# A nanobody against a Leptospira acetyltransferase domain

Near the N terminus of the target, a GNAT acetyltransferase domain protein from Leptospira, a tyrosine lay against two loops of the starting nanobody. The structures and binding outcomes described here were all predicted by computer, and none was measured.

Target sequence: MELPSYKDYFLKPISETNLELFQCDSELESYFKLDAQDSESELISKNYFLHCNGIEEPLVGFCLSNSAINTVLEFRQIIPHNTQYKAYPAVLIGRFATHSKYQGNGFGKIVLGLLKSWFITNNKTGCRFLIVDARKEAVNFYKNSGFEDYPEQPPDSNNILMYFDLKDFQLEVRKRIPEN

Starting nanobody: EVQLQASGGGLVQAGGSLRLSCAASGRTYNTIAAAWFRQAPGKEREFVTAINLAVGSTSYTDSVKGRFTISRDNAKNTVYLEMNSLKPEDTAVYYCATQLYTLEPDPDNPSDYNYWGQGTQVTVSS

The predicted pose of the binder on its target:
Amino acid sequence: MELPSYKDYFLKPISETNLELFQCDSELESYFKLDAQDSESELISKNYFLHCNGIEEPLVGFCLSNSAINTVLEFRQIIPHNTQYKAYPAVLIGRFATHSKYQGNGFGKIVLGLLKSWFITNNKTGCRFLIVDARKEAVNFYKNSGFEDYPEQPPDSNNILMYFDLKDFQLEVRKRIPEN
Amino acid sequence: EVQLQASGGGLVQAGGSLRLSCAASGRTYNTIAAAWFRQAPGKEREFVTAINLAVGSTSYTDSVKGRFTISRDNAKNTVYLEMNSLKPEDTAVYYCATQLYTLEPDPDNPSDYNYWGQGTQVTVSS
Repeated sequence: MELPSYKDYFLKPISETNLELFQCDSELESYFKLDAQDSESELISKNYFLHCNGIEEPLVGFCLSNSAINTVLEFRQIIPHNTQYKAYPAVLIGRFATHSKYQGNGFGKIVLGLLKSWFITNNKTGCRFLIVDARKEAVNFYKNSGFEDYPEQPPDSNNILMYFDLKDFQLEVRKRIPEN
Repeated sequence: EVQLQASGGGLVQAGGSLRLSCAASGRTYNTIAAAWFRQAPGKEREFVTAINLAVGSTSYTDSVKGRFTISRDNAKNTVYLEMNSLKPEDTAVYYCATQLYTLEPDPDNPSDYNYWGQGTQVTVSS
């Protein structure tokens, strides 16, 4: 399966990324440099980096896993059927870090856009939602990309579970160009 | 769903300047790029310039490089086209358009843009 791209921006798997050029928050940097390969070998995650032509450093590192999200009333209002699912299939965006030199430049938003496009076609499994367990300081970043708070947050969590409805995006992409 | 409102056109003498605006409303968070196209009488709509709304990178058709500048104000969901050193051949209806994230978009191709404004007339007299 070919990895997604947009103009000069493209993804590489971690196995093709020079991690010596990647710097970020120390906990996340340690994950990518020390733990990520074991996580992949155990089939727990897949790890990717955003690159750009003309920039040597990897710009954003992130990992993806299959997951599920429990149903809530809000999902019944947006999923138009009477089936009583207890959970819906999702992709979890785990560890998500922008290179420390390049923070605030919009590269994280590029990654989220590529993921939206990537998971609406040719998936090996069903996937209704992208989900993220966002640190409180990152919530606005995800809200500005169309993620919403999950209404039933775990007690005592320092993080906010958020979701993006891939079906809503798929319907928007399938619209024809409007007449002028 | 995104609605686009283009404005700022008018009549100007050659060598003059105009600033076009394209205000977006609605669900803009899925949009990767905005662009200006133009269509002169009897011609096909042609690409002028585009901007990536996330990172701010830009591209220009050769005939406007150095004279036109595209910019954005993400807080206002508005894209601007600053047009300087205008020439009579710049006379056209200018359309703004936005492009959703897709796997292989072509910023130069009108068919890859999902939402279009109504257009604003720019007329450059000699």

Numbering runs sequentially along each chain, without an antibody scheme. That tyrosine was the target's Tyr6. All substitutions were in the nanobody, and each mutant was built from and compared with the working design, the best so far.

## R27V and Y101D

In CDR1, Arg27 formed a salt bridge with the target's Asp168. In CDR3, Tyr101 lay against a target helix at Gly113 and made hydrogen bonds with Lys109 and Ser117. Predicted affinity fell sharply, and the mutant could not be placed reliably. Either substitution could have been responsible.

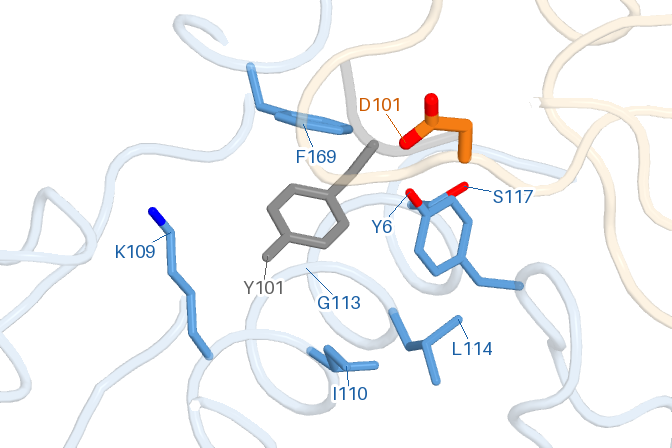
Y101D near the target's Lys109, Gly113 and Ser117, with the old side chain gray, the new one orange and target residues blue. Throughout, dashed lines are the polar contacts of just the one model drawn; the text counts only contacts that most of the models share.

## R27H and Y101D

Histidine now replaced the salt-bridging Arg27, while aspartate again replaced Tyr101 at the target helix. Predicted binding was much weaker, with no dependable pose. Suspicion fell on the shared Y101D, since a short carboxylate covers a helix poorly, but both mutants also lacked the arginine.

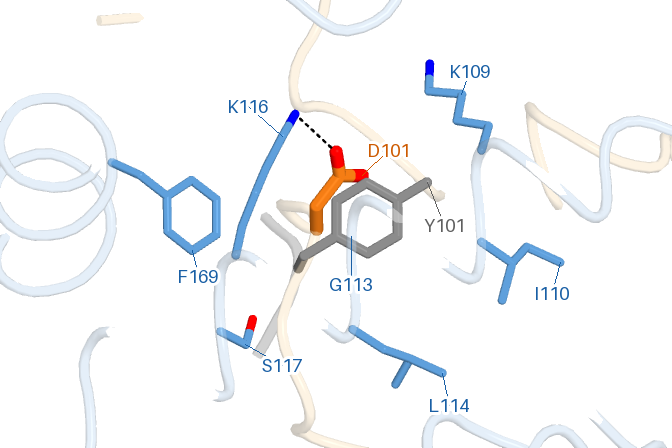
Y101D beside the target's Ile110, Gly113 and Ser117.

## L100D and T102D

In CDR3, Leu100 rested on the target's Glu172 and Val173, and Thr102 grazed its Ser5 and Ser117. The two aspartates were computed to be highly unfavorable, leaving the binding mode unresolved. Negative charge near Glu172 and lost nonpolar contact were both plausible causes.

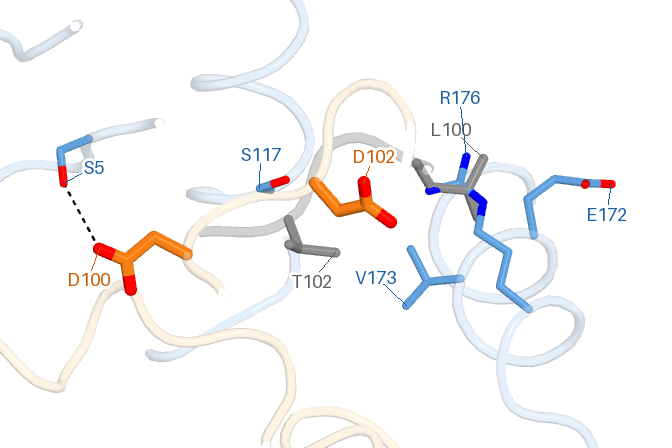
L100D and T102D with the target's Ser117, Glu172 and Val173.

## Y113S

The nanobody's Tyr113, in CDR3, made no lasting contact with the target. Serine there was nevertheless predicted to be strongly deleterious, and no credible pose emerged. Contacts did not explain this; the ring may have supported the loop's shape.

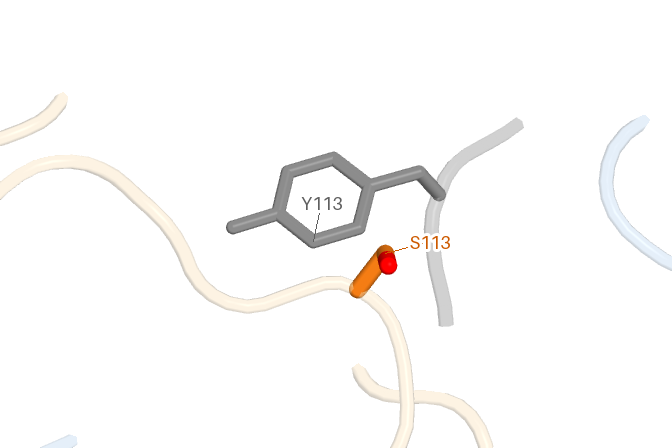
Y113S, with no target residue close enough to draw.

## L100N

This mutant changed only Leu100, which lay against the target's Glu172 and Val173. Predicted affinity dropped steeply, and the placement became uncertain. Asparagine is similar in size and uncharged, so the position probably needed leucine's nonpolar surface.

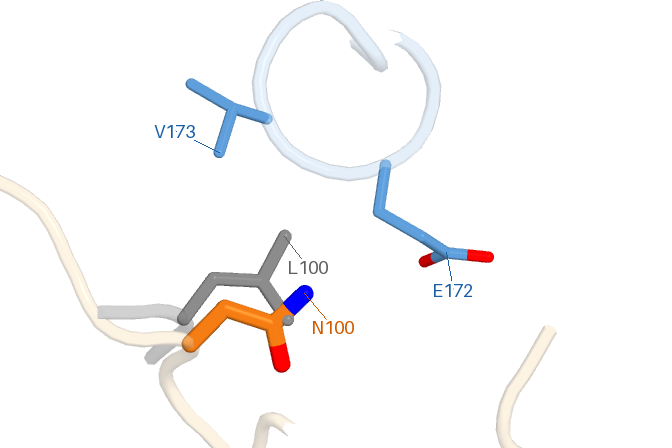
L100N beside the target's Glu172 and Val173.

## R27A, S57T and Y101H

Arg27 paired with the target's Asp168, Tyr101 covered its Gly113, and Ser57 in CDR2 had no consistent partner. Predicted binding was far weaker, without a reliable complex. Histidine kept a ring at position 101, but with two accompanying changes its own effect was unknown.

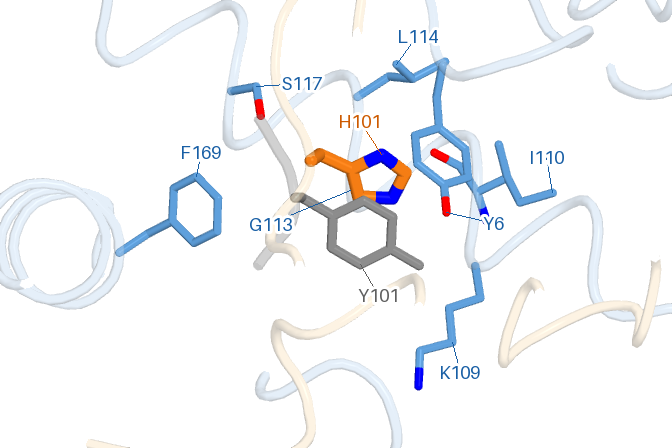
Y101H near the target's Lys109, Gly113 and Ser117.

## I32M and P107E

Ile32 in CDR1 touched the target's Tyr6, and Pro107 in CDR3 touched its Lys7. Predicted affinity rose, making this the working design. Met32 kept the Tyr6 contact, while Glu107 formed a salt bridge with Lys7. Either the charge pair or a better fit of flexible methionine against the ring could have helped.

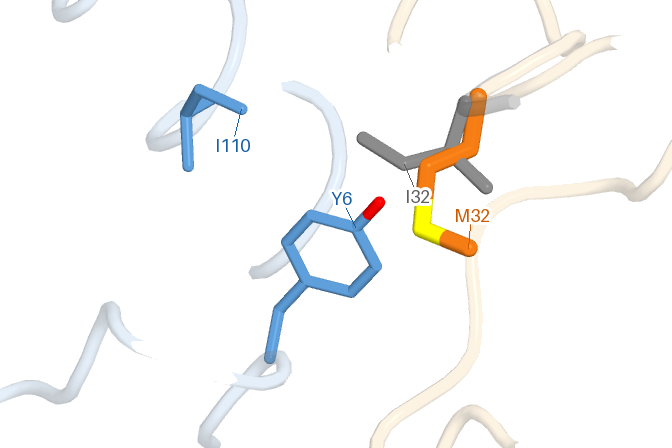
I32M with the target's Tyr6 and Ile110.

## N52F

Asn52 in CDR2 only brushed the target's Tyr6 and Ile110. Phenylalanine was predicted to be beneficial and was carried forward. Its ring settled against the target's Tyr6 and Lys7, probably burying nonpolar surface that asparagine had left open. The gain came despite two losses: a backbone hydrogen bond from the nanobody's Tyr29 to the target's Lys116, and contact between Tyr101 and the target's Phe169.

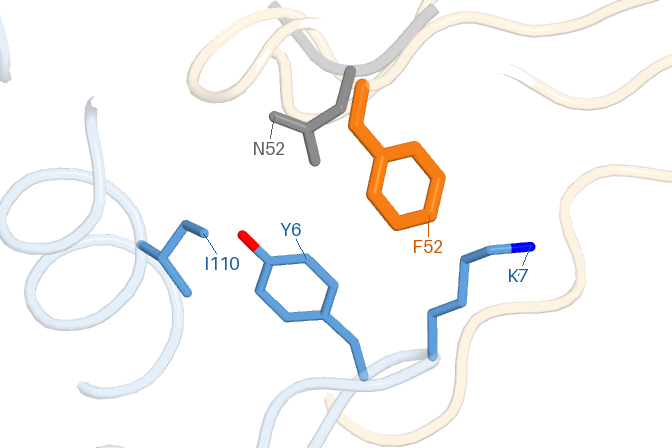
N52F among the target's Tyr6, Lys7 and Ile110.

## T31V

Thr31 in CDR1 had no regular target partner. With valine, predicted binding was weaker, so threonine stayed. Valine made no stable contact either, and the interface offered no explanation.

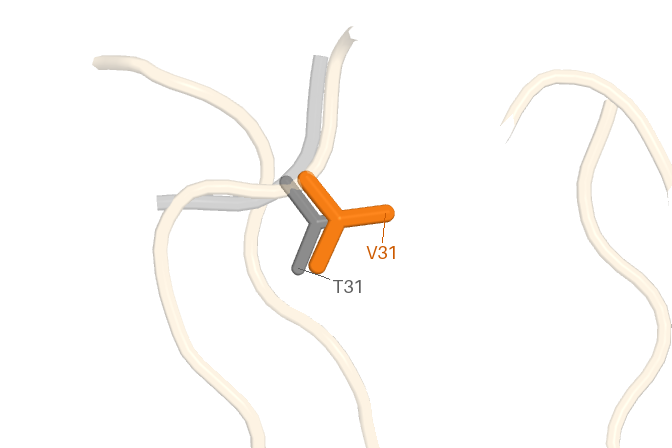
T31V, with no target residue within drawing range.

## L100Y, Y101F and L103F

In CDR3, Leu100 met the target's Glu172 and Val173, Tyr101 its Gly113 and Ser117, and Leu103 its Pro4, Ser117 and Trp118. The combination was computed to be very unfavorable and gave no trustworthy pose. Larger rings in place of the leucines may have crowded the interface, or the lost hydroxyl may have mattered.

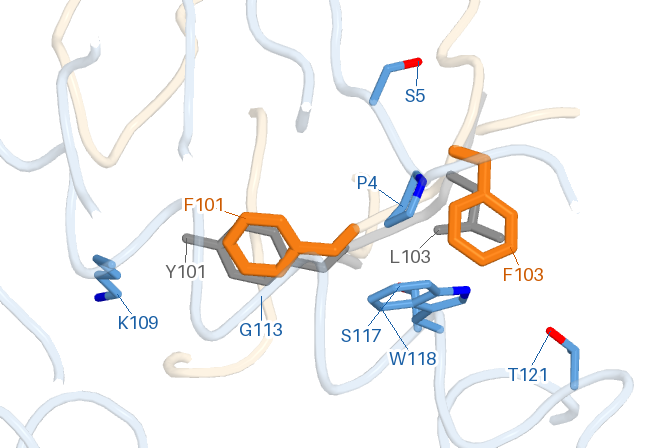
Y101F and L103F near the target's Pro4, Gly113, Ser117 and Trp118.

## N30Q, P105S and N114I

Asn30 in CDR1 hydrogen-bonded to the target's Lys116 and Glu172 and touched its Phe169. In CDR3, Pro105 lay on the target's Tyr6, and Asn114 skimmed its Val173 and Ile177. Predicted affinity fell a long way, with the pose left in doubt. Longer glutamine could have misaligned the hydrogen bonds, and serine could have loosened the loop.

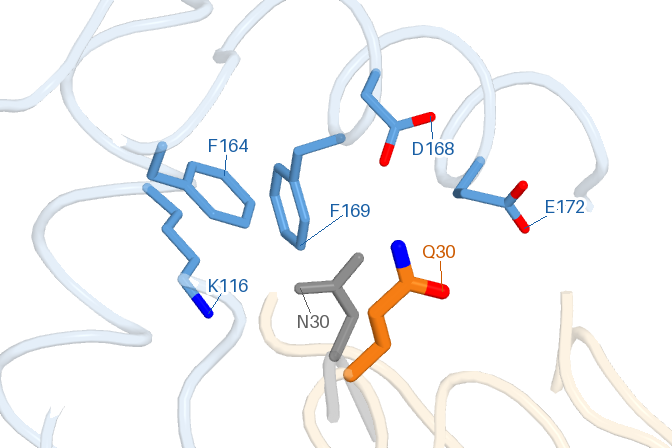
N30Q with the target's Lys116, Phe169 and Glu172.

## A33I, Q99L and E104N

None of the three old residues, Ala33 in CDR1 and Gln99 and Glu104 in CDR3, touched the target consistently. Predicted binding was stronger, and all three substitutions entered the working design. Ile33 reached the target's Tyr6, Asn104 grazed its Ser5, and Leu99 stayed out of contact. The nanobody's Phe52 also gained contacts with the target's Tyr9 and Ile110. A fuller hydrophobic cluster was a likely reason, although removing negative charge near the target's Glu2 may have contributed.

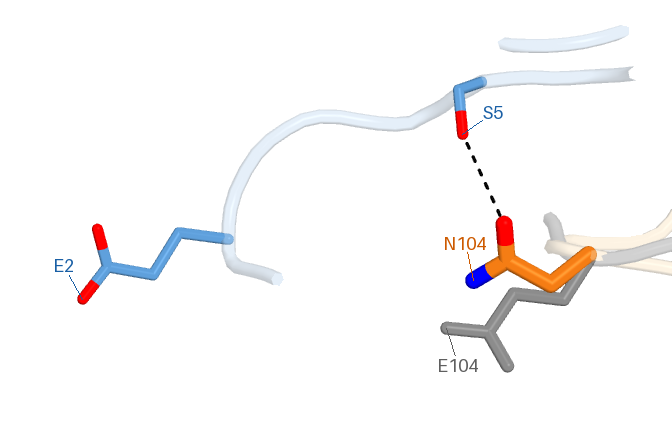
E104N near the target's Glu2 and Ser5.

## Y29L, S59E and P110S

Tyr29 in CDR1 covered the target's Ser145, Gly146 and Phe164. Ser59 in CDR2 and Pro110 in CDR3 had only glancing contacts, with the target's Lys7 and Glu179 respectively. The set was predicted to be severely deleterious, and no convincing complex formed. Losing the broad tyrosine ring was a plausible cause, but was never tested alone.

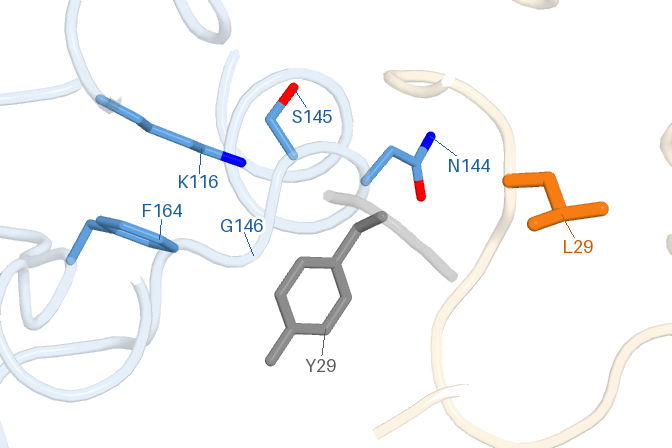
Y29L, laid onto the earlier design's pose, with the target's Ser145, Gly146 and Phe164.

## R27D and T31V

Arg27 still paired with the target's Asp168, and Thr31 still lacked a partner. Predicted affinity rose, and both substitutions were kept. Asp27 sat near the like-charged Glu172 of the target, while Val31 made no lasting contact. The nanobody's Ser57 gained contact with the target's Leu3, whereas Ala54 and Tyr115 lost their packing against its Lys109 and Glu172, respectively.

Local chemistry did not explain the gain, which may have reflected a shift in pose. T31V alone had been computed to be unfavorable, but in an earlier design, so neither substitution could be credited.

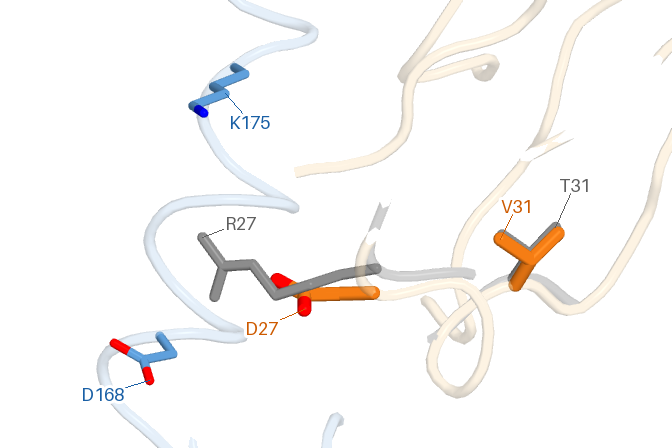
R27D and T31V, with the target's Asp168 and Lys175.

## S57D, P105L and Y115R

Ser57 touched the target's Leu3 and hydrogen-bonded to its Pro4 backbone. Pro105 held the target's Tyr6 through packing and a backbone hydrogen bond, and Tyr115 in CDR3 hydrogen-bonded to its Glu172. Predicted binding weakened greatly, and no pose was dependable. Arginine might have paired with Glu172, but the mutant disturbed three established contacts at once.

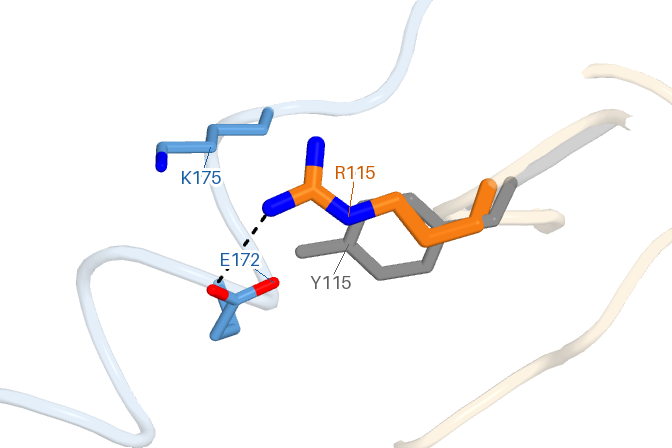
Y115R near the target's Glu172 and Lys175.

## D27R, I33H and L53V

Asp27 lay near the target's Glu172, Ile33 rested on its Tyr6, and Leu53 in CDR2 had no persistent contact. These changes were computed to be strongly unfavorable, with no reliable placement. Arginine had been tolerated at position 27 before, making polar histidine in the hydrophobic cluster a likelier cause, though L53V could not be excluded.

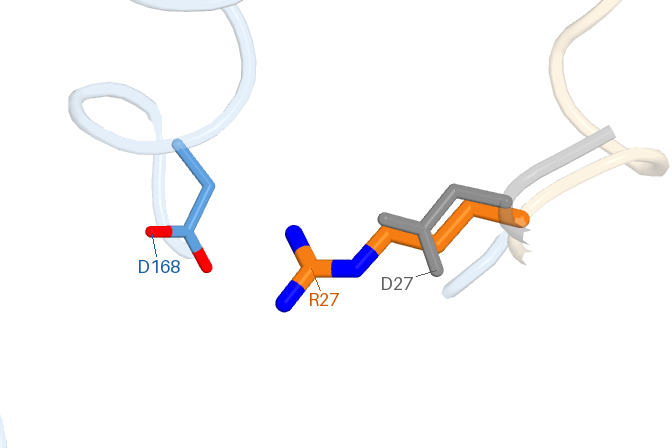
D27R, laid onto the earlier design's pose, with the target's Asp168.

## The final design

The best design overall carried R27D, T31V, I32M, A33I, N52F, Q99L, E104N and P107E. Its interface was modelled with confidence, and its predicted binding was far stronger than at the start.

Final nanobody: EVQLQASGGGLVQAGGSLRLSCAASGDTYNVMIAAWFRQAPGKEREFVTAIFLAVGSTSYTDSVKGRFTISRDNAKNTVYLEMNSLKPEDTAVYYCATLLYTLNPDEDNPSDYNYWGQGTQVTVSS

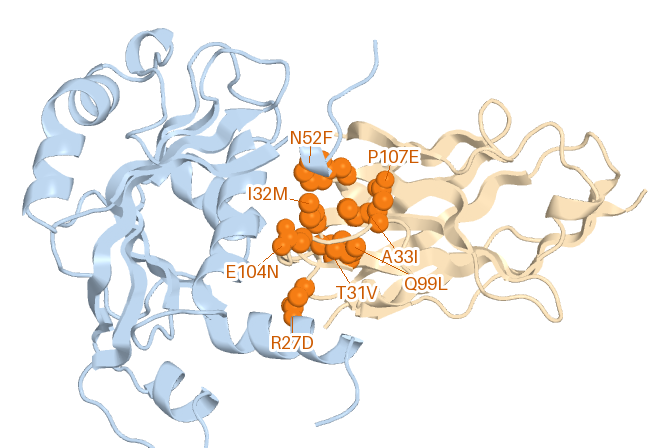
The final complex, with the target pale blue, the nanobody pale orange and side chains that differ from the start as orange spheres.

## What the target wants from a binder

The predictions favored a largely hydrophobic cluster around the target's Tyr6, supplied by the nanobody's Met32, Ile33, Phe52 and Pro105. Phe52, the only improvement isolated by a single substitution, also reached the target's Tyr9 and Ile110. Glu107 ended up against Tyr6 too, without its earlier salt bridge.

Elsewhere, they favored keeping the nanobody's aliphatic Leu100 against the target's Glu172 and Val173. The nanobody's Tyr101 and Leu103 covered the target helix from Ile110 to Ser117, Tyr29 covered the patch around the target's Gly146, and Asn30, Ser57 and Tyr115 supplied hydrogen bonds. The case for these six rested on their contacts and on mutants with several substitutions.

The predictions argued most directly against a polar residue at nanobody position 100 and against trimming Tyr113, even though it lay off the interface. Well-fitted nonpolar surface appeared to matter more than any one charge pair, since the salt bridge to the target's Asp168 proved dispensable.